User: A phenylalanine on one of the target's helices sits amid the site covered by this 77-residue minibinder. The target is the HRDC domain of Arabidopsis thaliana RRP6-like 1.

Target sequence: NAVQLSIVAGLCEWRDRIARADDESTGYVLPNKTLFDIAKEMPIVVAQLRRLLKSKLPYLERNFDAVISVIRRSMQNAAAF

Starting binder: DVEFTEEDREYLRAFRARLRYLIVYLSRILSIDELIARMKALRREVERRLRESPTSPIRRARNQIQVTIEFLEYLRN

This is the structural model for those sequences.
């Protein structure tokens, strides 16, 4: 549960950063529903993430590596505490 | 970012510390309902601060707590 919450925080920060950089809405970059599914499943490789998303989010598909990095870092942060 | 004061910076530092404590430590011992209640209290505090100082960093902090509350409610259901 703490790990999932850490992933939510990390993805939210990533989404906010991307949305500001590209002048897009956060919902277009990563909808909350998708964010919650990712945090619940805790994917650690691109294949797991792709199966979860089913090509619903083309913006996210261009950034799979970045998203996986955020997830892994968030899991490390939760474990370190 | 236009009117980001020293007081806002101190508030955000304290807010992040409280949020980290809730996520890392208290989430392991509180019930999900208790955790939601604590997160909602933080949301109320930051929303009050945002009305007084509507700056981008405080707005982002409010959005983060809102997403966290929605996730907890998603897990409960």

How do they meet?

Advisor: The structures and binding effects here all come from computation, not measurement. That phenylalanine, target Phe36, lies against Val67, Glu70, Phe71 and Tyr74 of the binder's third helix. The binder's first helix covers target Ala2, Leu5 and Phe81.

User: In the binder's third helix, Gln64 touches target Cys12 and Leu72 touches target Leu5. Is the interaction likely to be reinforced by Gln64Val+Leu72Met?

Advisor: No, likely left as is, so the starting design remains the current lead. The variant cannot be placed reliably on the target, leaving no contacts to interpret.

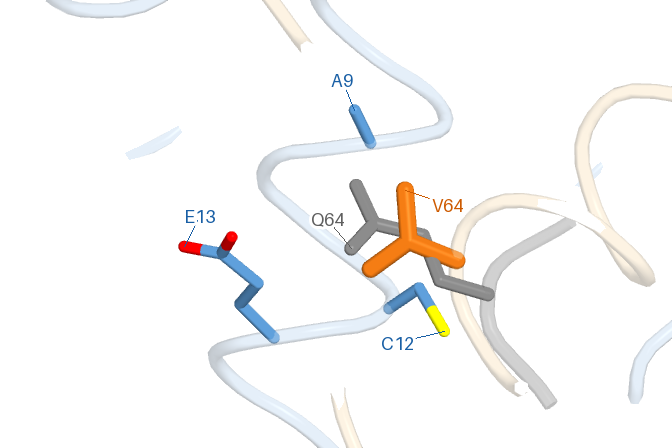
Gln64Val near target Ala9, Cys12 and Glu13, with the old side chain gray, the new one orange and target residues blue. Dashes in these pictures mark polar contacts in a single prediction; the text goes by what most predictions agree on, which may be fewer bonds.

User: Val24, in the binder's first helix, rests on target Phe81. Would Val24Leu+Gln64Leu bind less well than the current lead?

Advisor: No, it is predicted to bind slightly better and becomes the lead. Leu24 adds target Ala2, Leu5 and Ser6, Leu64 meets target Ala9, and binder Arg20 gains a salt bridge to target Glu13. The leucines may fill the interface better, though neither can be credited alone.

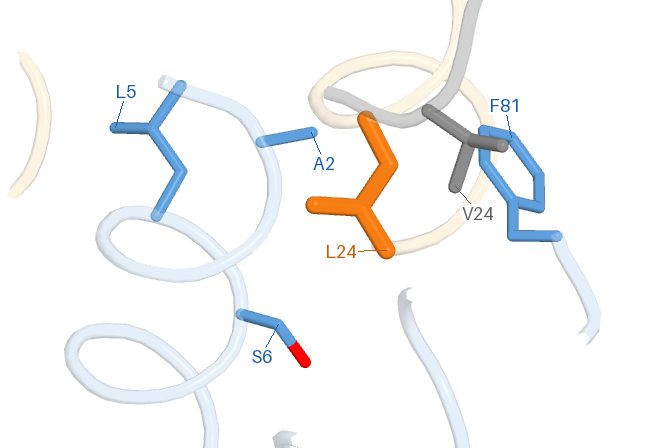
Val24Leu with target Ala2, Leu5, Ser6 and Phe81.

User: Binder Val67 lies against target Cys12 and Phe36. Say whether Leu24Asn+Val67Thr hurts or helps binding.

Advisor: It hurts slightly, by prediction. Asn24 keeps only target Phe81, and Thr67 only target Phe36. Polar side chains probably suit these largely nonpolar patches less well.

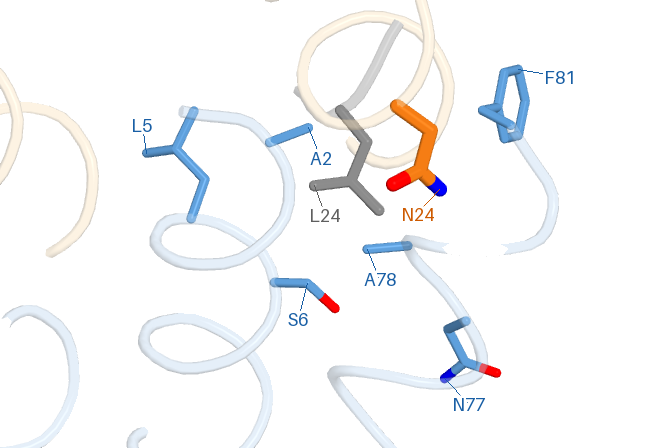
Leu24Asn with target Ala2, Leu5, Ser6 and Phe81.

User: Binder Thr55, in a loop, has no steady target contact, and third-helix Leu75 grazes target Gln4. Is Thr55Val+Leu75Glu expected to increase affinity?

Advisor: Yes, an increase is expected, and both mutations carry forward. Glu75 lies against target Lys40 and forms a salt bridge with it. Val55 finds no steady partner, so the charge pairing is the likelier cause.

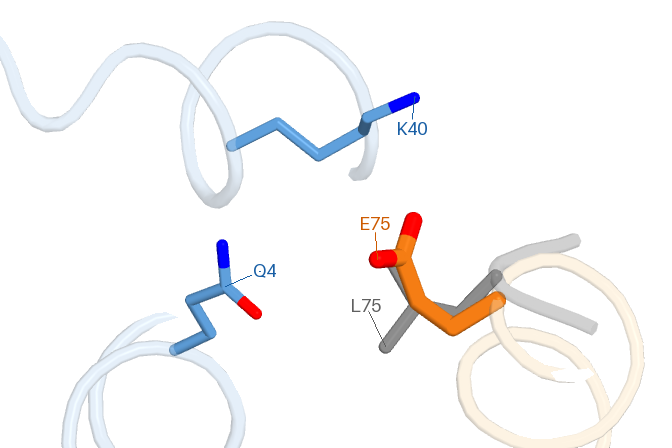
Leu75Glu with target Gln4 and Lys40.

User: Ala41, in the binder's second helix, is off the interface, while binder Thr68 brushes target Leu5 and Val8. Judge Ala41Gly+Thr68Ile: does binding drop?

Advisor: No, predicted binding holds steady, and the lead stays. Ile68 only skims the same residues, so its extra nonpolar surface apparently goes unused.

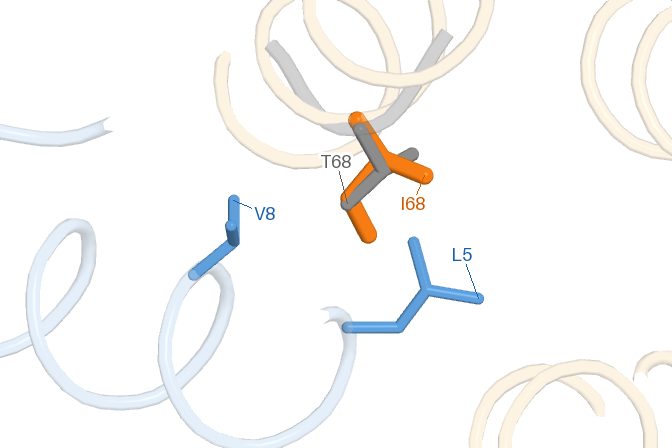
Thr68Ile with target Leu5 and Val8.

User: Binder Tyr25 contacts target Phe81, and binder Arg60 lies against target Asp16 and Arg20. Is the interaction likely to be reinforced by Tyr25Ile+Arg60Lys?

Advisor: No, likely undermined. Ile25 still meets target Phe81. Lys60 keeps target Asp16 but stops packing against target Arg20, while staying near its positive charge. Losing that packing, or the aromatic ring at binder position 25, could explain the decline.

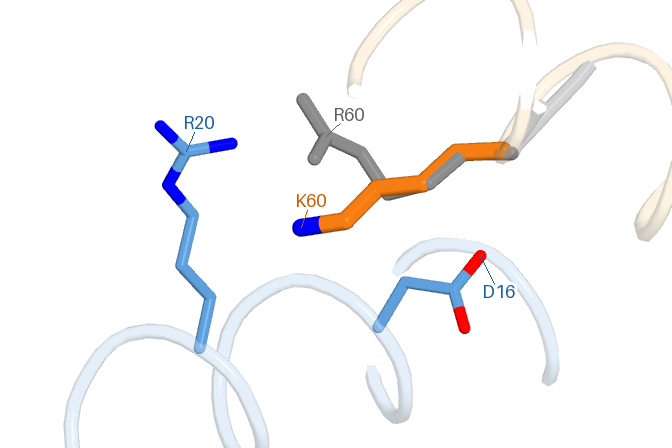
Arg60Lys with target Asp16 and Arg20.

User: In the binder's third helix, Asn63 has no steady partner and Glu75 pairs with target Lys40. Would Asn63Asp+Glu75Leu bind less well than the current lead?

Advisor: Yes, less well in the prediction. Asp63 makes no lasting contact, and Leu75 returns to grazing target Gln4. The lost salt bridge is a plausible cause.

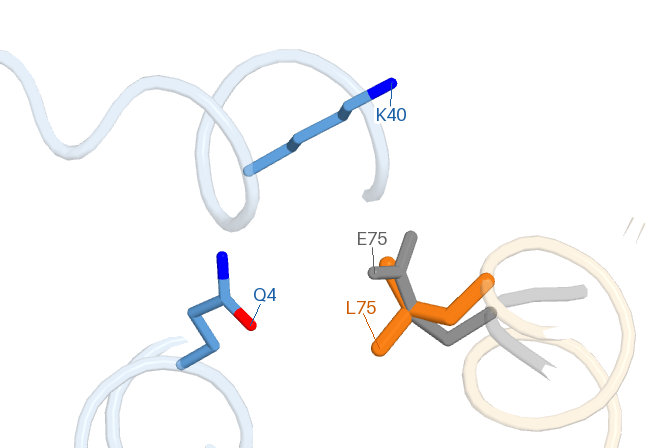
Glu75Leu with target Gln4 and Lys40.

User: In the current lead, binder Leu24 sits against target Ala78 and Phe81, sharing the latter with binder Tyr25. Say whether Leu24Phe+Tyr25Pro hurts or helps binding.

Advisor: It is predicted to hurt. Phe24 meets target Leu5, Ala9 and Phe81, and Pro25 keeps target Phe81, but binder Ile23 loses target Leu5 and Ser6, and binder Arg28 loses target Ala2. Proline may distort the first helix, and the bulky ring may displace it.

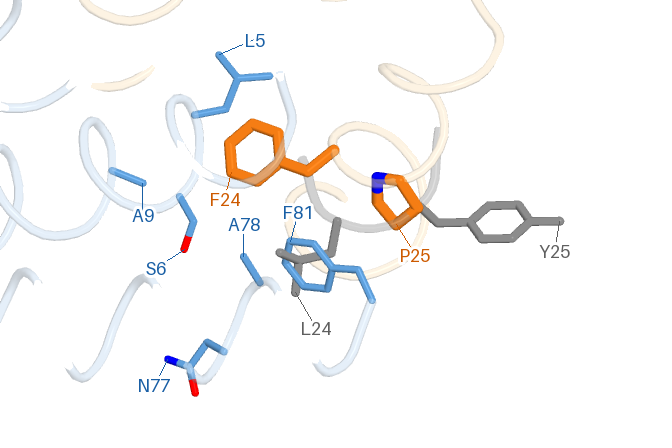
Leu24Phe+Tyr25Pro with target Leu5, Ala9, Ala78 and Phe81.

User: Binder Ile23 covers target Leu5 and Ser6, while binder Phe71 nestles among target Gln4, Leu5, Val8, Phe36, Ala39 and Lys40. Is Ile23Met+Phe71Thr expected to increase affinity?

Advisor: No; a large decrease is expected, and no dependable bound arrangement emerges. Small, polar threonine probably cannot fill the ring's pocket, though Met23 may contribute.

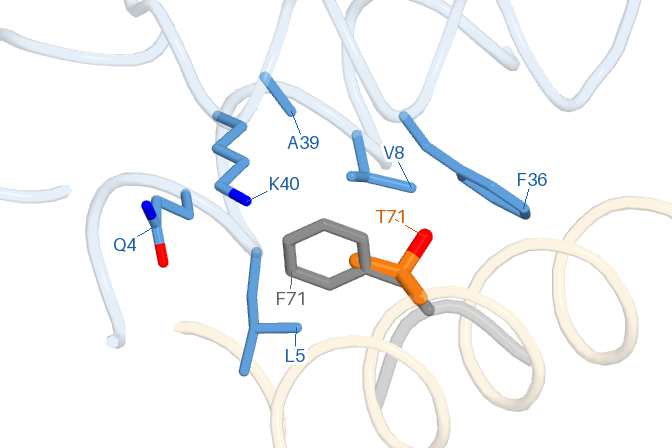
Phe71Thr with target Leu5, Val8, Phe36 and Ala39.

User: Binder Leu64 now lies along target Ala9, Cys12 and Glu13, with binder Ile23 still on target Leu5 and Ser6. Judge Ile23Trp+Leu64Lys: does binding drop?

Advisor: Yes, computed binding drops steeply, and the binder's placement becomes uncertain. Tryptophan may be too large, or lysine may partly bury a charge; the trial cannot separate the two.

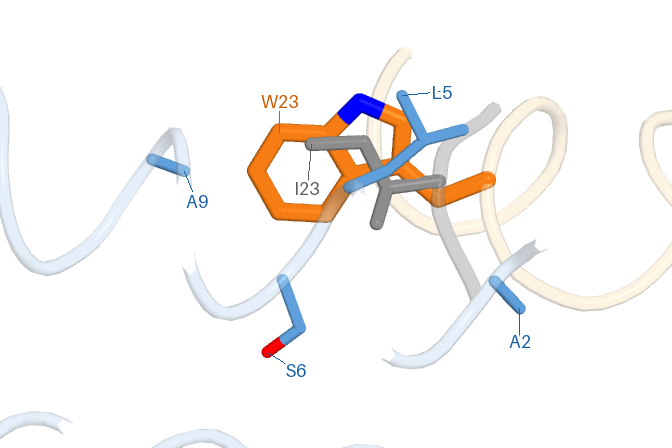
Ile23Trp with target Ala2, Leu5, Ser6 and Ala9.

User: Leu24Phe+Glu75Leu replaces the binder's leucine on target Ala78 and Phe81 and its glutamate on target Lys40. Is the interaction likely to be reinforced?

Advisor: No, likely undermined. Phe24 reaches target Ser6, Asn77, Ala78 and Phe81, but the Lys40 salt bridge disappears, and binder Arg28 loses its hydrogen bond to the backbone of target Ala78. The ring's wider reach apparently fails to compensate.

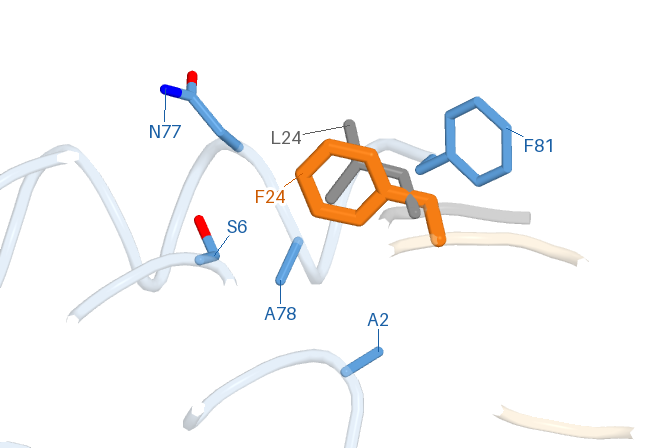
Leu24Phe with target Ser6, Asn77, Ala78 and Phe81.

User: Neither Val2, in the binder's opening loop, nor Glu7, in its first helix, steadily touches the target. Would Val2Pro+Glu7Ala bind less well than the current lead?

Advisor: No, it is modelled to bind slightly better and takes the lead. Neither new residue engages the target, so contacts do not explain the gain.

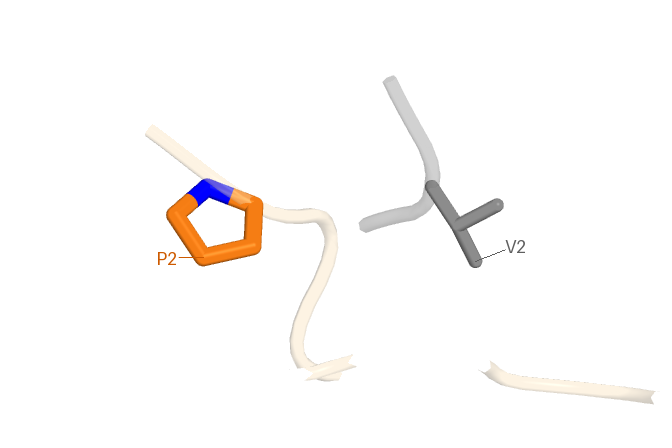
Val2Pro, with the old binder laid onto the new pose and no target residue close enough to draw.

User: Binder Arg49 and Arg62, in the second and third helices, also lack steady target contacts. Say whether Arg49Tyr+Arg62Tyr hurts or helps binding.

Advisor: Neither, by prediction, so the lead is unchanged. Both tyrosines stay out of the interface, and binder Tyr74 loses contact with target Lys40 at no evident cost.

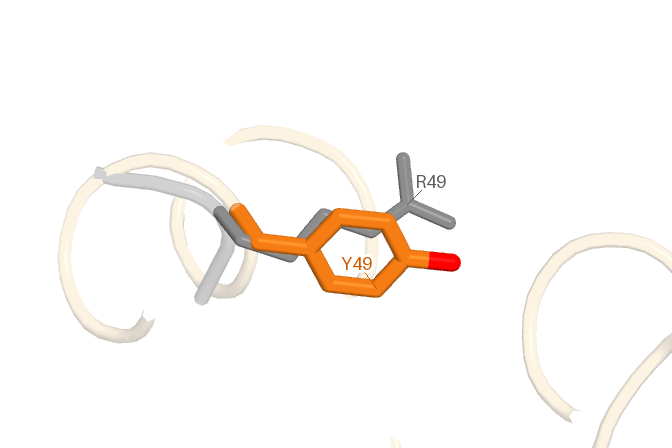
Arg49Tyr, with no target residue near enough to draw.

User: Asp1 at the binder's tip and Ala37 in its second helix have no lasting target partners. Is Asp1Ser+Ala37Glu expected to increase affinity?

Advisor: Yes, an increase is expected, and this becomes the lead. Ser1 and Glu37 make no steady target contact either, so the interface offers no explanation.

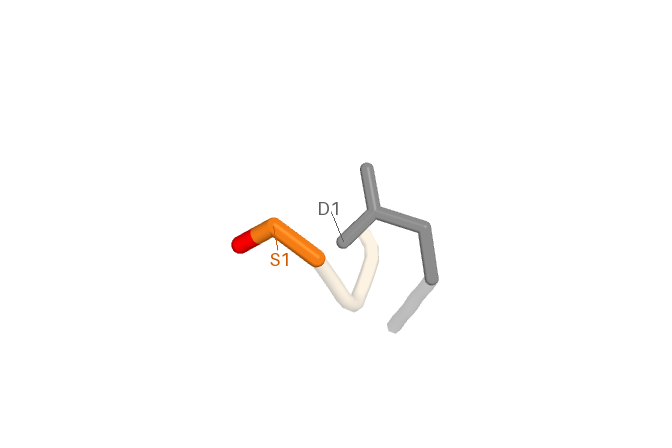
Asp1Ser, with no target residue within drawing range.

User: Binder Ser27 lightly touches target Ala2 and Leu5, and binder Phe71 occupies the pocket beside target Phe36. Judge Ser27Val+Phe71Ile: does binding drop?

Advisor: Yes, predicted binding drops sharply, with no trustworthy pose. Isoleucine is nonpolar, so the pocket may need a ring's size and shape as well, although Val27 could share the blame.

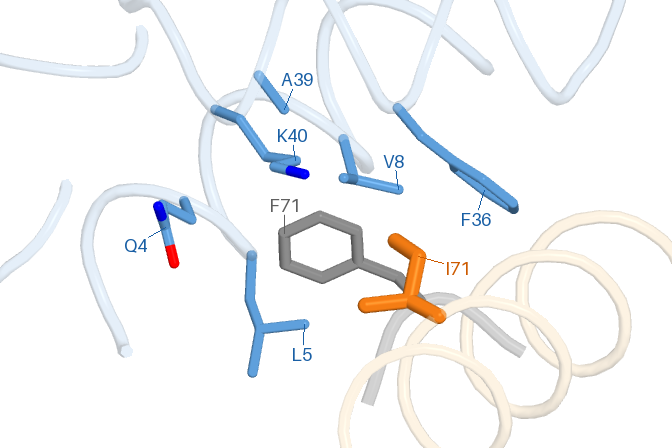
Phe71Ile with target Leu5, Val8, Phe36 and Ala39.

User: Which design comes out best?

Advisor: The one carrying Asp1Ser+Val2Pro+Glu7Ala+Val24Leu+Ala37Glu+Thr55Val+Gln64Leu+Leu75Glu. It is predicted to bind far better than the start, with a confidently modelled interface.

Final binder: SPEFTEADREYLRAFRARLRYLILYLSRILSIDELIERMKALRREVERRLRESPVSPIRRARNLIQVTIEFLEYERN

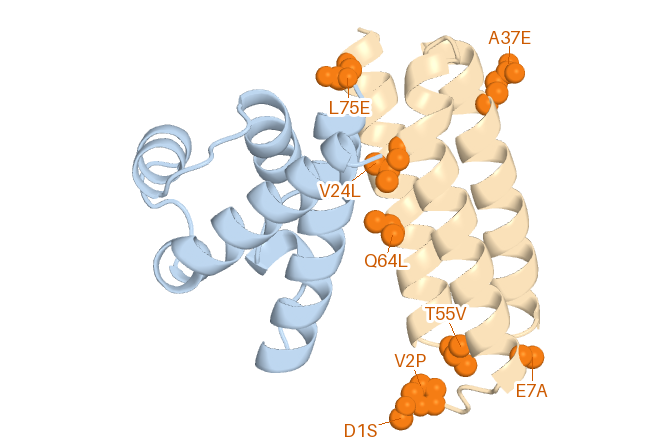
The final complex, with the target pale blue, the binder pale orange and side chains that differ from the start as orange spheres.

User: What does this target want from a binder?

Advisor: On the binder's third helix, the predictions favor aromatic Phe71 in the pocket lined by target Leu5, Val8 and Phe36, with nonpolar Leu64 and Val67 around target Cys12. Binder Glu70, hydrogen-bonded to target Asn32, and binder Tyr74 also cover target Phe36, though neither is varied. Arginine is preferred at binder position 60, and glutamate at 75, although its salt bridge to target Lys40 is not among the final model's contacts.

On the first helix, they favor medium-sized nonpolar Ile23 and Leu24, Tyr25 against target Phe81, and Arg28 reaching the backbone of target Ala78.

They disfavor variants that remove the ring at binder position 71, put bulky rings at 23 or 24, polar residues at 24 and 67, lysine at 64, or proline at 25. Because the mutations come in pairs, each single-position preference remains an inference.